The target is phosphoribosylpyrophosphate synthetase from Flavobacteriales.

Target sequence: MKNDSSKNELDYINRYEAAGFTDQYRIVDEQLVNVDSKTHYKPQDVTILKEHRFEGMSNPSDMSLLYVIETTDGSKGTLLASYGANADNSIHNFMKEIPESNIKNDYVIQPDTDDHQV

Starting minibinder sequence: SPLTLFDLMKKRFPGKLPEFREFVRKNGLEGKSDKKAFNYFLNKVELAFFEAFYEALREHRKQ

Co-folded model of the target and the binder:
């Protein structure tokens, strides 16, 4: 029996922050920017530990992705990406330049001990 | 239903809603749900607002 209704982007951002992924990023001019520290990262400095997909029910192109990131200087956080026909080519361009060895996609988020989704 | 990022913006930054609606019109996003269109908005909005929004997210979690 599964009764989990907390699968949106905000819920995942909160769960990852509780797990130590507290930074937020944005893509600016083909670089990943840590919004708090203002540090810029090139694709080689970025490791993708996991990606989560959030699809819209009424529009098959209405998709967003949450990337769970660790950087070479020890930053840990998330990057929210929205995908559609031409909505965000800069994120796509950045992601395709990340070295294949840096795409792990193997992190398993532990259940939040305060998650009372019953 | 769970709180979304867009719900948080409406709650904490209602004055930003007209700018979001204009963004949706200017970028042809009327076919997307508001919660997904807001994710596009966050990718493009000025960094000062993005920082303020993320701080509100942190405070919401602590409550």
């Amino acid at each position: 029996m599964k009764n989990d209704s907390s699968k949106n982007e905000l819920d995942y951002i909160n769960r990852y922050e509780a797990a130590g992924f507290t930074d937020q990023y944005r893509i600016v001019d083909e670089q990943l920017v840590n919004v708090d520290s203002k540090t810029h990262y090139k694709p080689q400095d970025v490791t993708i530990l996991k990606e989560h997909r959030f699809e819209g029910m009424s529009n098959p192109s209405d998709m967003s992705l949450l990337y769970v990131i660790e950087t070479t200087d020890g930053s840990k956080g998330t990057l929210l990406a929205s995908y559609g026909a031409n909505a965000d080519n800069s994120i796509h361009n950045f992601m395709k330049e990340i070295p294949e060895s840096n795409i792990k996609n193997d992190y398993v988020i532990q259940p939040d001990t305060d998650d009372h989704q019953v | 239903s769970p709180l979304t990022l867009f719900d948080l913006m409406k709650k904490r930054f209602p004055g930003k809603l007209p700018e979001f609606r204009e963004f949706v019109r200017k970028n042809g996003l009327e076919g997307k749900s508001d919660k997904k269109a807001f994710n596009y908005f966050l990718n493009k909005v000025e960094l000062a607002f993005f920082e303020a929004f993320y701080e509100a997210l942190r405070e919401h979690r602590k409550q």

Every structure and binding outcome described here was predicted by computer, not measured.

## Step 1: Ser33Tyr/Arg58Asn

Changing the binder by Ser33Tyr/Arg58Asn was predicted to impair binding. Ser33, in a loop, had only grazed target Asp62, while Arg58 in helix 4 had formed salt bridges with target Glu17 and Asp36 and a hydrogen bond to the backbone of target Thr22. The variant could not be placed reliably on the target. A short, neutral asparagine cannot replace those salt bridges, but the bulky tyrosine may also have contributed.

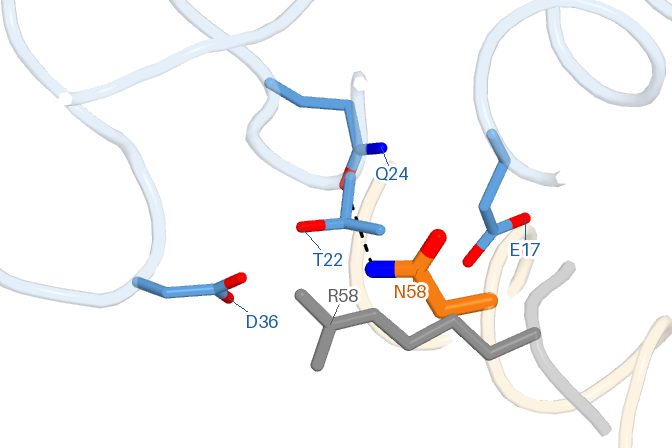
Arg58Asn, with the old side chain in gray, the new one in orange, and target Glu17, Thr22, Gln24 and Asp36 in blue. The close-ups each come from a single predicted structure, whose polar contacts are dashed; a bond that most other predictions lack is treated as absent in the text.

## Step 2: Glu46Arg

Glu46Arg left predicted binding about the same and was not kept. Both side chains made only glancing contact with target Arg26 from this binder loop, which may explain why reversing the charge mattered so little. Elsewhere, binder Pro2 gained contact with target Ser6, and binder Leu42 lost its backbone hydrogen bond to target Arg26.

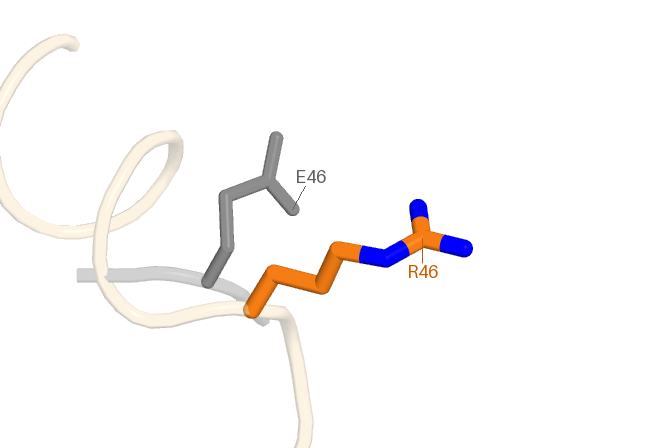
Glu46Arg, with no target residue near enough to be drawn.

## Step 3: Asn43Lys

In helix 3, Asn43Lys was predicted to impair binding. The asparagine had sat lightly against target Arg26, Leu80, Ala81, Ser82 and Ile91, and the lysine variant gave no dependable model of the complex. A longer, positive side chain may fit poorly between an arginine and hydrophobic residues.

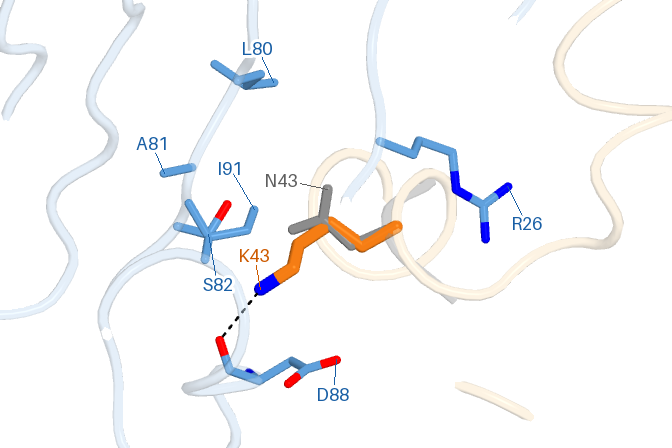
Asn43Lys among target Arg26, Leu80, Ala81, Ser82, Asp88 and Ile91.

## Step 4: Leu5Phe

The prediction for Leu5Phe was impaired binding. In helix 1 of the binder, leucine had rested against Leu10 and Ile13 on a target helix. Phenylalanine is also hydrophobic, but its broad, rigid ring may suit that surface less well. The variant's position on the target was too uncertain to check this.

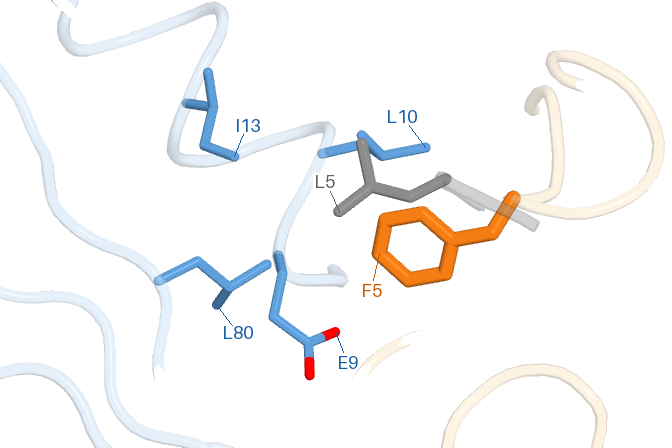
Leu5Phe beside target Glu9, Leu10, Ile13 and Leu80.

## Step 5: Leu57Val

Leu57Val was predicted to improve binding greatly, and this variant became the best design so far. Valine kept the contact that leucine had made from helix 4 to target Leu10. Nearby, binder Tyr54 gained contact with target Ile13, while binder Tyr40 traded its packing against target Tyr83 for target Asp88. The smaller hydrophobic side chain may have let the helix settle more favorably.

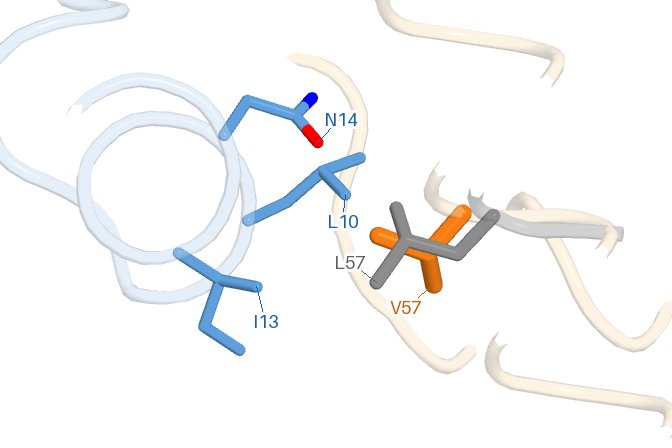
Leu57Val beside target Leu10, Ile13 and Asn14.

## Step 6: Lys35Asn

Adding Lys35Asn was predicted to improve binding, and it was carried forward with Leu57Val. The lysine in helix 3 had no consistent partner on the target, whereas asparagine formed a hydrogen bond with target Glu9. A short amide that meets a carboxylate may be worth more than a flexible positive charge that never settles. Binder Lys36 also gained packing against target Phe54, and binder Glu51 no longer sat close to the similarly charged target Asp36.

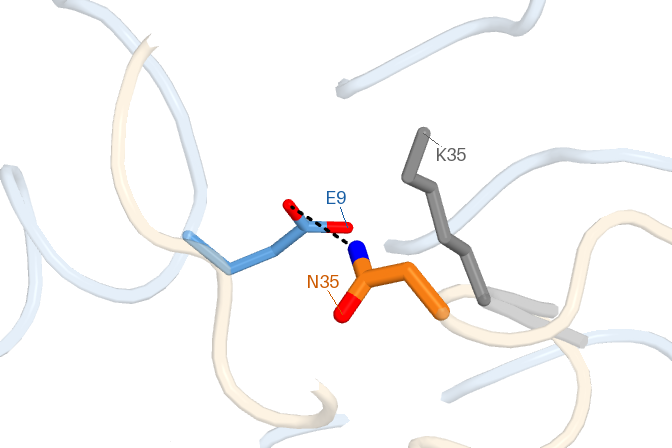
Lys35Asn next to target Glu9.

## Step 7: Leu5Phe

Tried on the updated design, Leu5Phe was predicted to impair binding severely. This time the ring could be modelled, keeping leucine's contacts with target Leu10 and Ile13 and also reaching target Leu80. Binder Arg58 lost its hydrogen bond to the backbone of target Thr22. These contacts do not readily explain so large a setback, but touching more of the target evidently did not ensure a better fit.

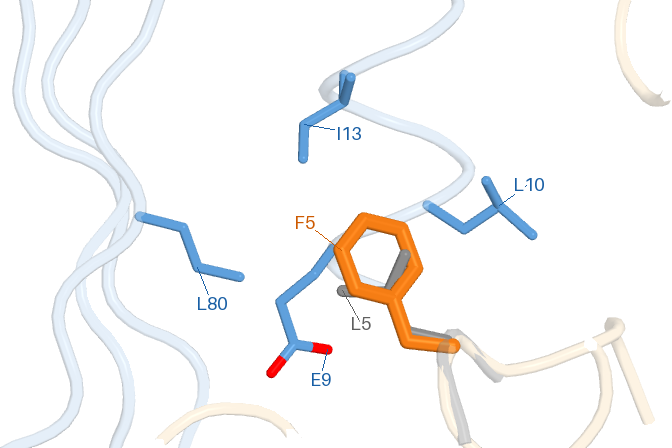
Leu5Phe with target Glu9, Leu10, Ile13 and Leu80.

## Step 8: Asn39Glu

Predicted binding was essentially unchanged by Asn39Glu, so asparagine stayed. From helix 3, it had hydrogen-bonded to target Glu9 and Ser64 and leaned on target Leu80. Glutamate kept the latter two interactions but put a negative charge against target Glu9, and binder Arg58 lost its bond to the backbone of target Thr22. This tolerance suggests that the hydrogen bond from position 39 to Glu9 was dispensable.

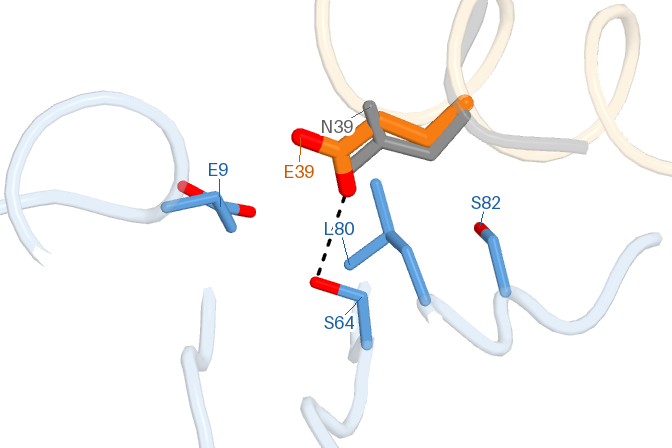
Asn39Glu among target Glu9, Ser64, Leu80 and Ser82.

## Step 9: Leu29His

The loop change Leu29His was predicted to impair binding. Leucine had made no lasting contact with the target, and histidine only brushed target Asn86, so the interface offers little explanation. One possibility is that the hydrophobic leucine helped hold the binder's own loop in shape.

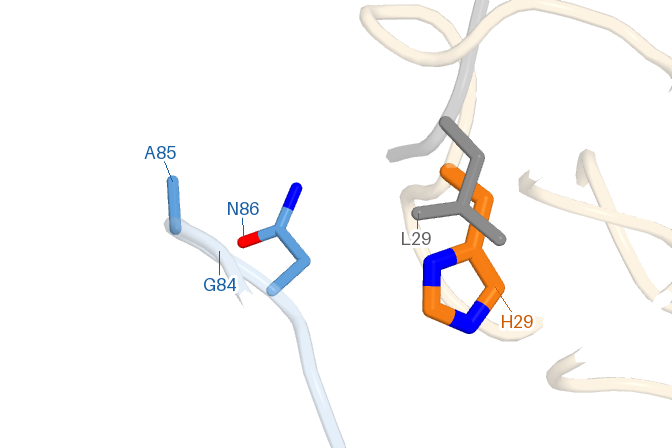
Leu29His near target Gly84, Ala85 and Asn86.

## Step 10: Gly28Val

With Gly28Val, predicted binding was strongly impaired. The binder's loop glycine had just reached target Asn86, and no reliable bound arrangement emerged for the variant. Glycine allows backbone angles that are difficult for a branched residue such as valine, so the change may have distorted the loop or crowded the target.

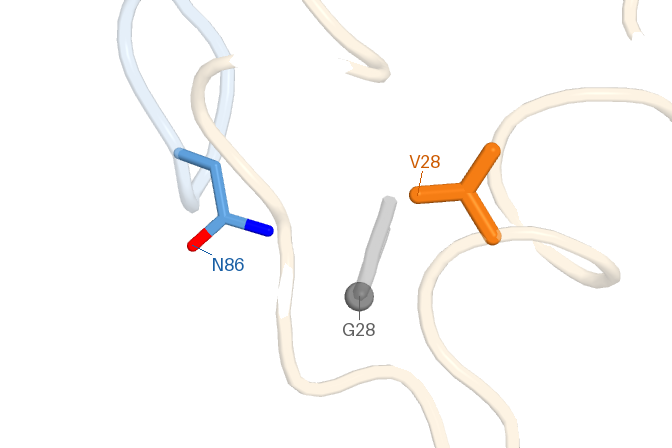
Gly28Val near target Asn86, with the variant laid onto the earlier design's pose.

## Step 11: Lys36Asp/Glu51Leu

Together, Lys36Asp/Glu51Leu were predicted to impair binding by a wide margin. Lys36 in helix 3 had formed a salt bridge with target Glu9 and lain against target Phe54, Asp62, Met63 and Ser64. Aspartate instead contacted target Gly56 and Met57, with hydrogen bonds to the backbone of target Met57 and Ser58. In helix 4, Leu51 kept glutamate's contact with target Val35 but gave up its salt bridge to target Lys38. Losing both charge pairs is a plausible cause, though neither change was tested alone.

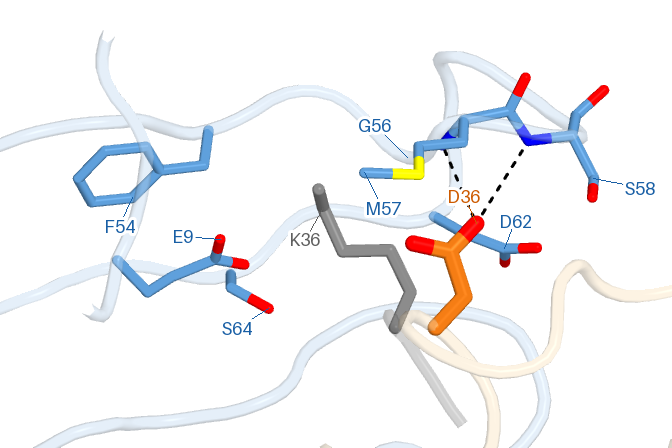
Lys36Asp with target Glu9, Phe54, Gly56, Met57, Ser58, Asp62 and Ser64.

## Step 12: Lys32Leu

Lys32Leu was predicted to impair binding. The loop lysine had lain against target Asp62 and formed a salt bridge with it, whereas leucine scarcely reached it. Binder Lys36 also lost contact with target Phe54, although binder His60 gained one with target Leu10. The acidic target loop seems to favor a positive partner over a hydrophobic one.

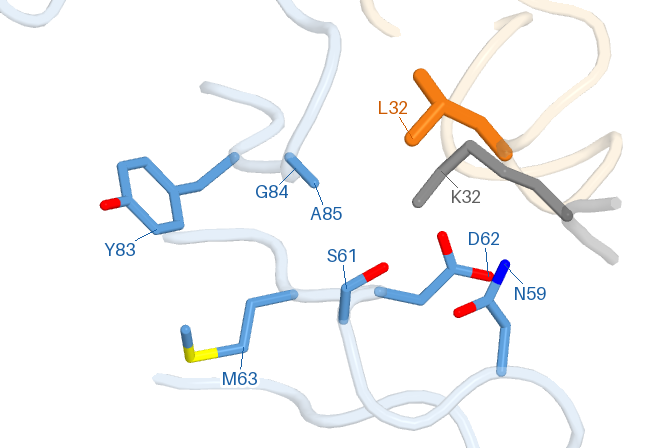
Lys32Leu near target Asn59, Ser61, Asp62, Met63 and Tyr83.

## Step 13: Leu3Met/Tyr40Val

The pair Leu3Met/Tyr40Val was predicted to improve binding, and both changes joined the best design so far. Near the binder's N-terminus, methionine preserved leucine's backbone hydrogen bond to target Asn8 and its contact with target Leu10. In helix 3, Tyr40 had rested on target Ser82 and hydrogen-bonded to the backbone of target Asn86. Valine stayed against Ser82 and bonded to it through its own backbone.

Binder Gly28 also gained a backbone hydrogen bond to target Asn86, and binder His60 met target Leu10. The smaller valine may have allowed a closer approach, but the gain cannot be assigned to either change alone.

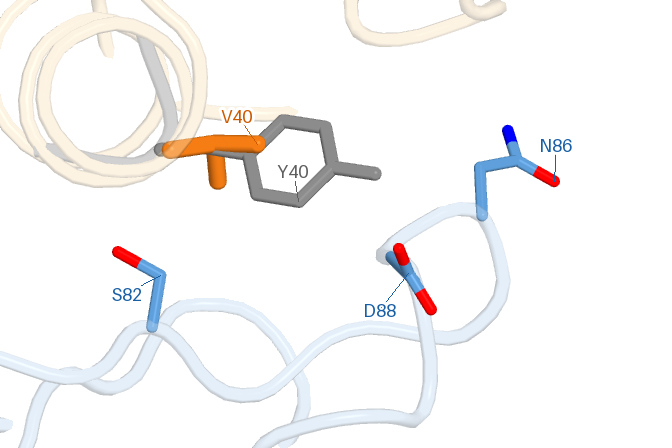
Tyr40Val beside target Ser82, Asn86 and Asp88.

## Step 14: Leu5Arg

Leu5Arg was predicted to impair binding sharply. Leucine had nestled against target Glu9, Leu10 and Ile13, and the arginine variant had no trustworthy placement. Although target Glu9 offers an opposite charge, a long, charged side chain probably suits the hydrophobic residues beside it poorly. With the phenylalanine results, this points to a preference for a modest aliphatic side chain.

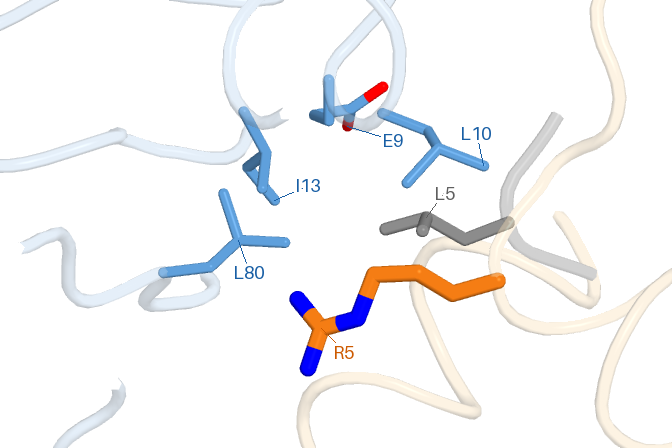
Leu5Arg with target Glu9, Leu10, Ile13 and Leu80.

## Step 15: Asn39Ile

Predicted binding improved with Asn39Ile, which was kept. Isoleucine gave up asparagine's hydrogen bonds to target Glu9 and Ser64 and fitted against target Glu9, Leu80, Ala81 and Ser82. Broader packing along that target strand apparently outweighed the polar bonds. Elsewhere, binder Arg58 gained a hydrogen bond to target Gln24, while binder Leu5 lost contact with target Ile13 and binder Leu42 lost its backbone bond to target Arg26.

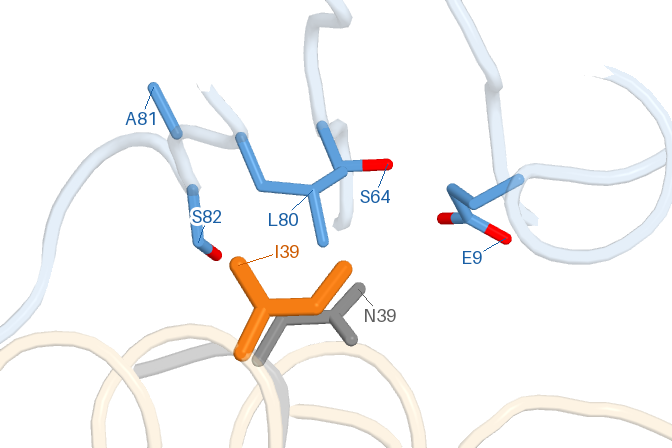
Asn39Ile among target Glu9, Ser64, Leu80, Ala81 and Ser82.

## Step 16: Phe50Leu

Phe50Leu made little difference to predicted binding and was not adopted. The helix 4 phenylalanine had covered target Gln24, Arg26 and Val35, and leucine retained the last two. Other contacts shifted both ways: binder Arg58 gained a salt bridge with target Asp36, for example, while binder Tyr54 lost contact with target Ile13. A smaller hydrophobic side chain seems sufficient here.

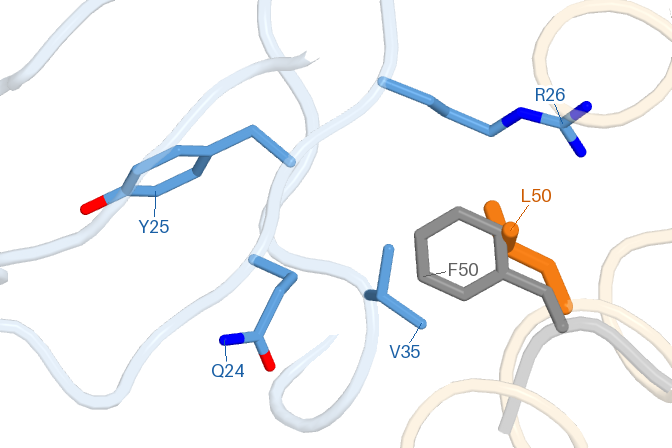
Phe50Leu beside target Gln24, Tyr25, Arg26 and Val35.

## Step 17: Ile39Trp

Ile39Trp was predicted to impair binding greatly. Tryptophan kept contact with target Glu9, Leu80 and Ala81 and reached target Ser64 and Leu65, but left target Ser82. Among other shifts, binder Lys36 lost its salt bridge to target Glu9 and binder Tyr54 lost contact with target Ile13. A site that accepted asparagine and glutamate and favored isoleucine may be too small to hold an indole ring without disturbing its neighbors.

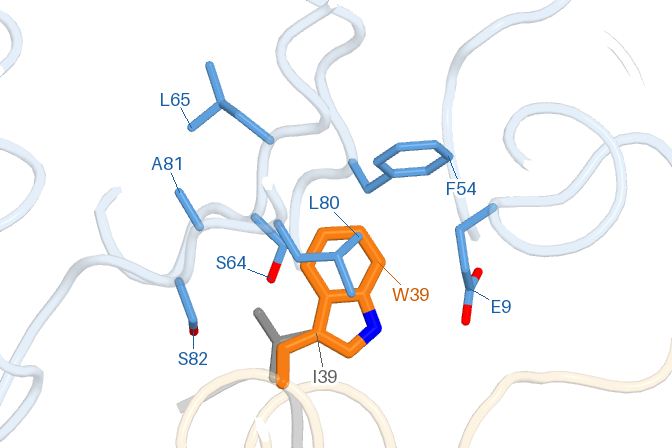
Ile39Trp among target Glu9, Phe54, Ser64, Leu65, Leu80, Ala81 and Ser82.

## Step 18: Tyr54His

Tyr54His was predicted to leave binding much as it was, so tyrosine remained. From helix 4, tyrosine had rested against target Ile13 and Gln24. Histidine kept only the Gln24 contact and added a hydrogen bond to it, while binder Arg58 lost its own bond to that residue. The gains and losses may have roughly cancelled.

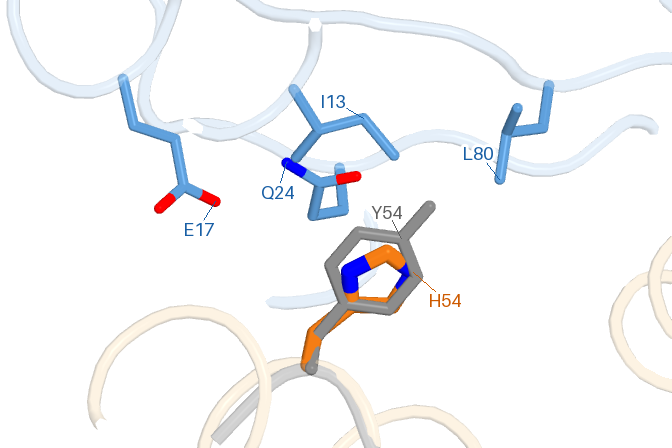
Tyr54His with target Ile13, Glu17, Gln24 and Leu80.

## The resulting design

The best design overall carried Leu3Met/Lys35Asn/Asn39Ile/Tyr40Val/Leu57Val. It was predicted to bind far better than the starting design, and its interface was modelled with confidence.

Final sequence: SPMTLFDLMKKRFPGKLPEFREFVRKNGLEGKSDNKAFIVFLNKVELAFFEAFYEAVREHRKQ

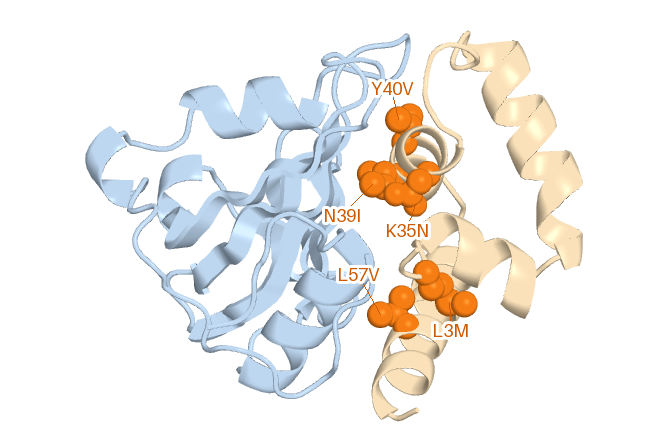
The whole final complex, with the target in pale blue, the binder in pale orange and the side chains that differ from the start as orange spheres.

## What this target wants

The predictions favor modestly sized hydrophobic side chains at the main packing sites: binder Leu5 and Val57 against target Leu10, and binder Ile39 against the target strand from Leu80 to Ser82. Binder Met3 and Val40 were favored as a pair. Near target Gln24 there was more freedom, with phenylalanine or leucine serving at binder position 50 and tyrosine or histidine at 54.

Around that packing, the predictions favor polar or positive partners for the target's acidic residues. Binder Asn35 and Lys36 engaged target Glu9, binder Arg58 paired with target Glu17, and lysine outperformed leucine at binder position 32, although its salt bridge to target Asp62 was absent from the final model. Binder Glu51 supplied the opposite charge for target Lys38. The support for Lys36, Glu51 and Arg58 is less direct, since each was changed only alongside another residue.

The predictions argue against phenylalanine or arginine at binder position 5, tryptophan at 39 and lysine at 43. They also favor keeping binder Gly28 and Leu29, even though this part of the loop made little direct contact with the target.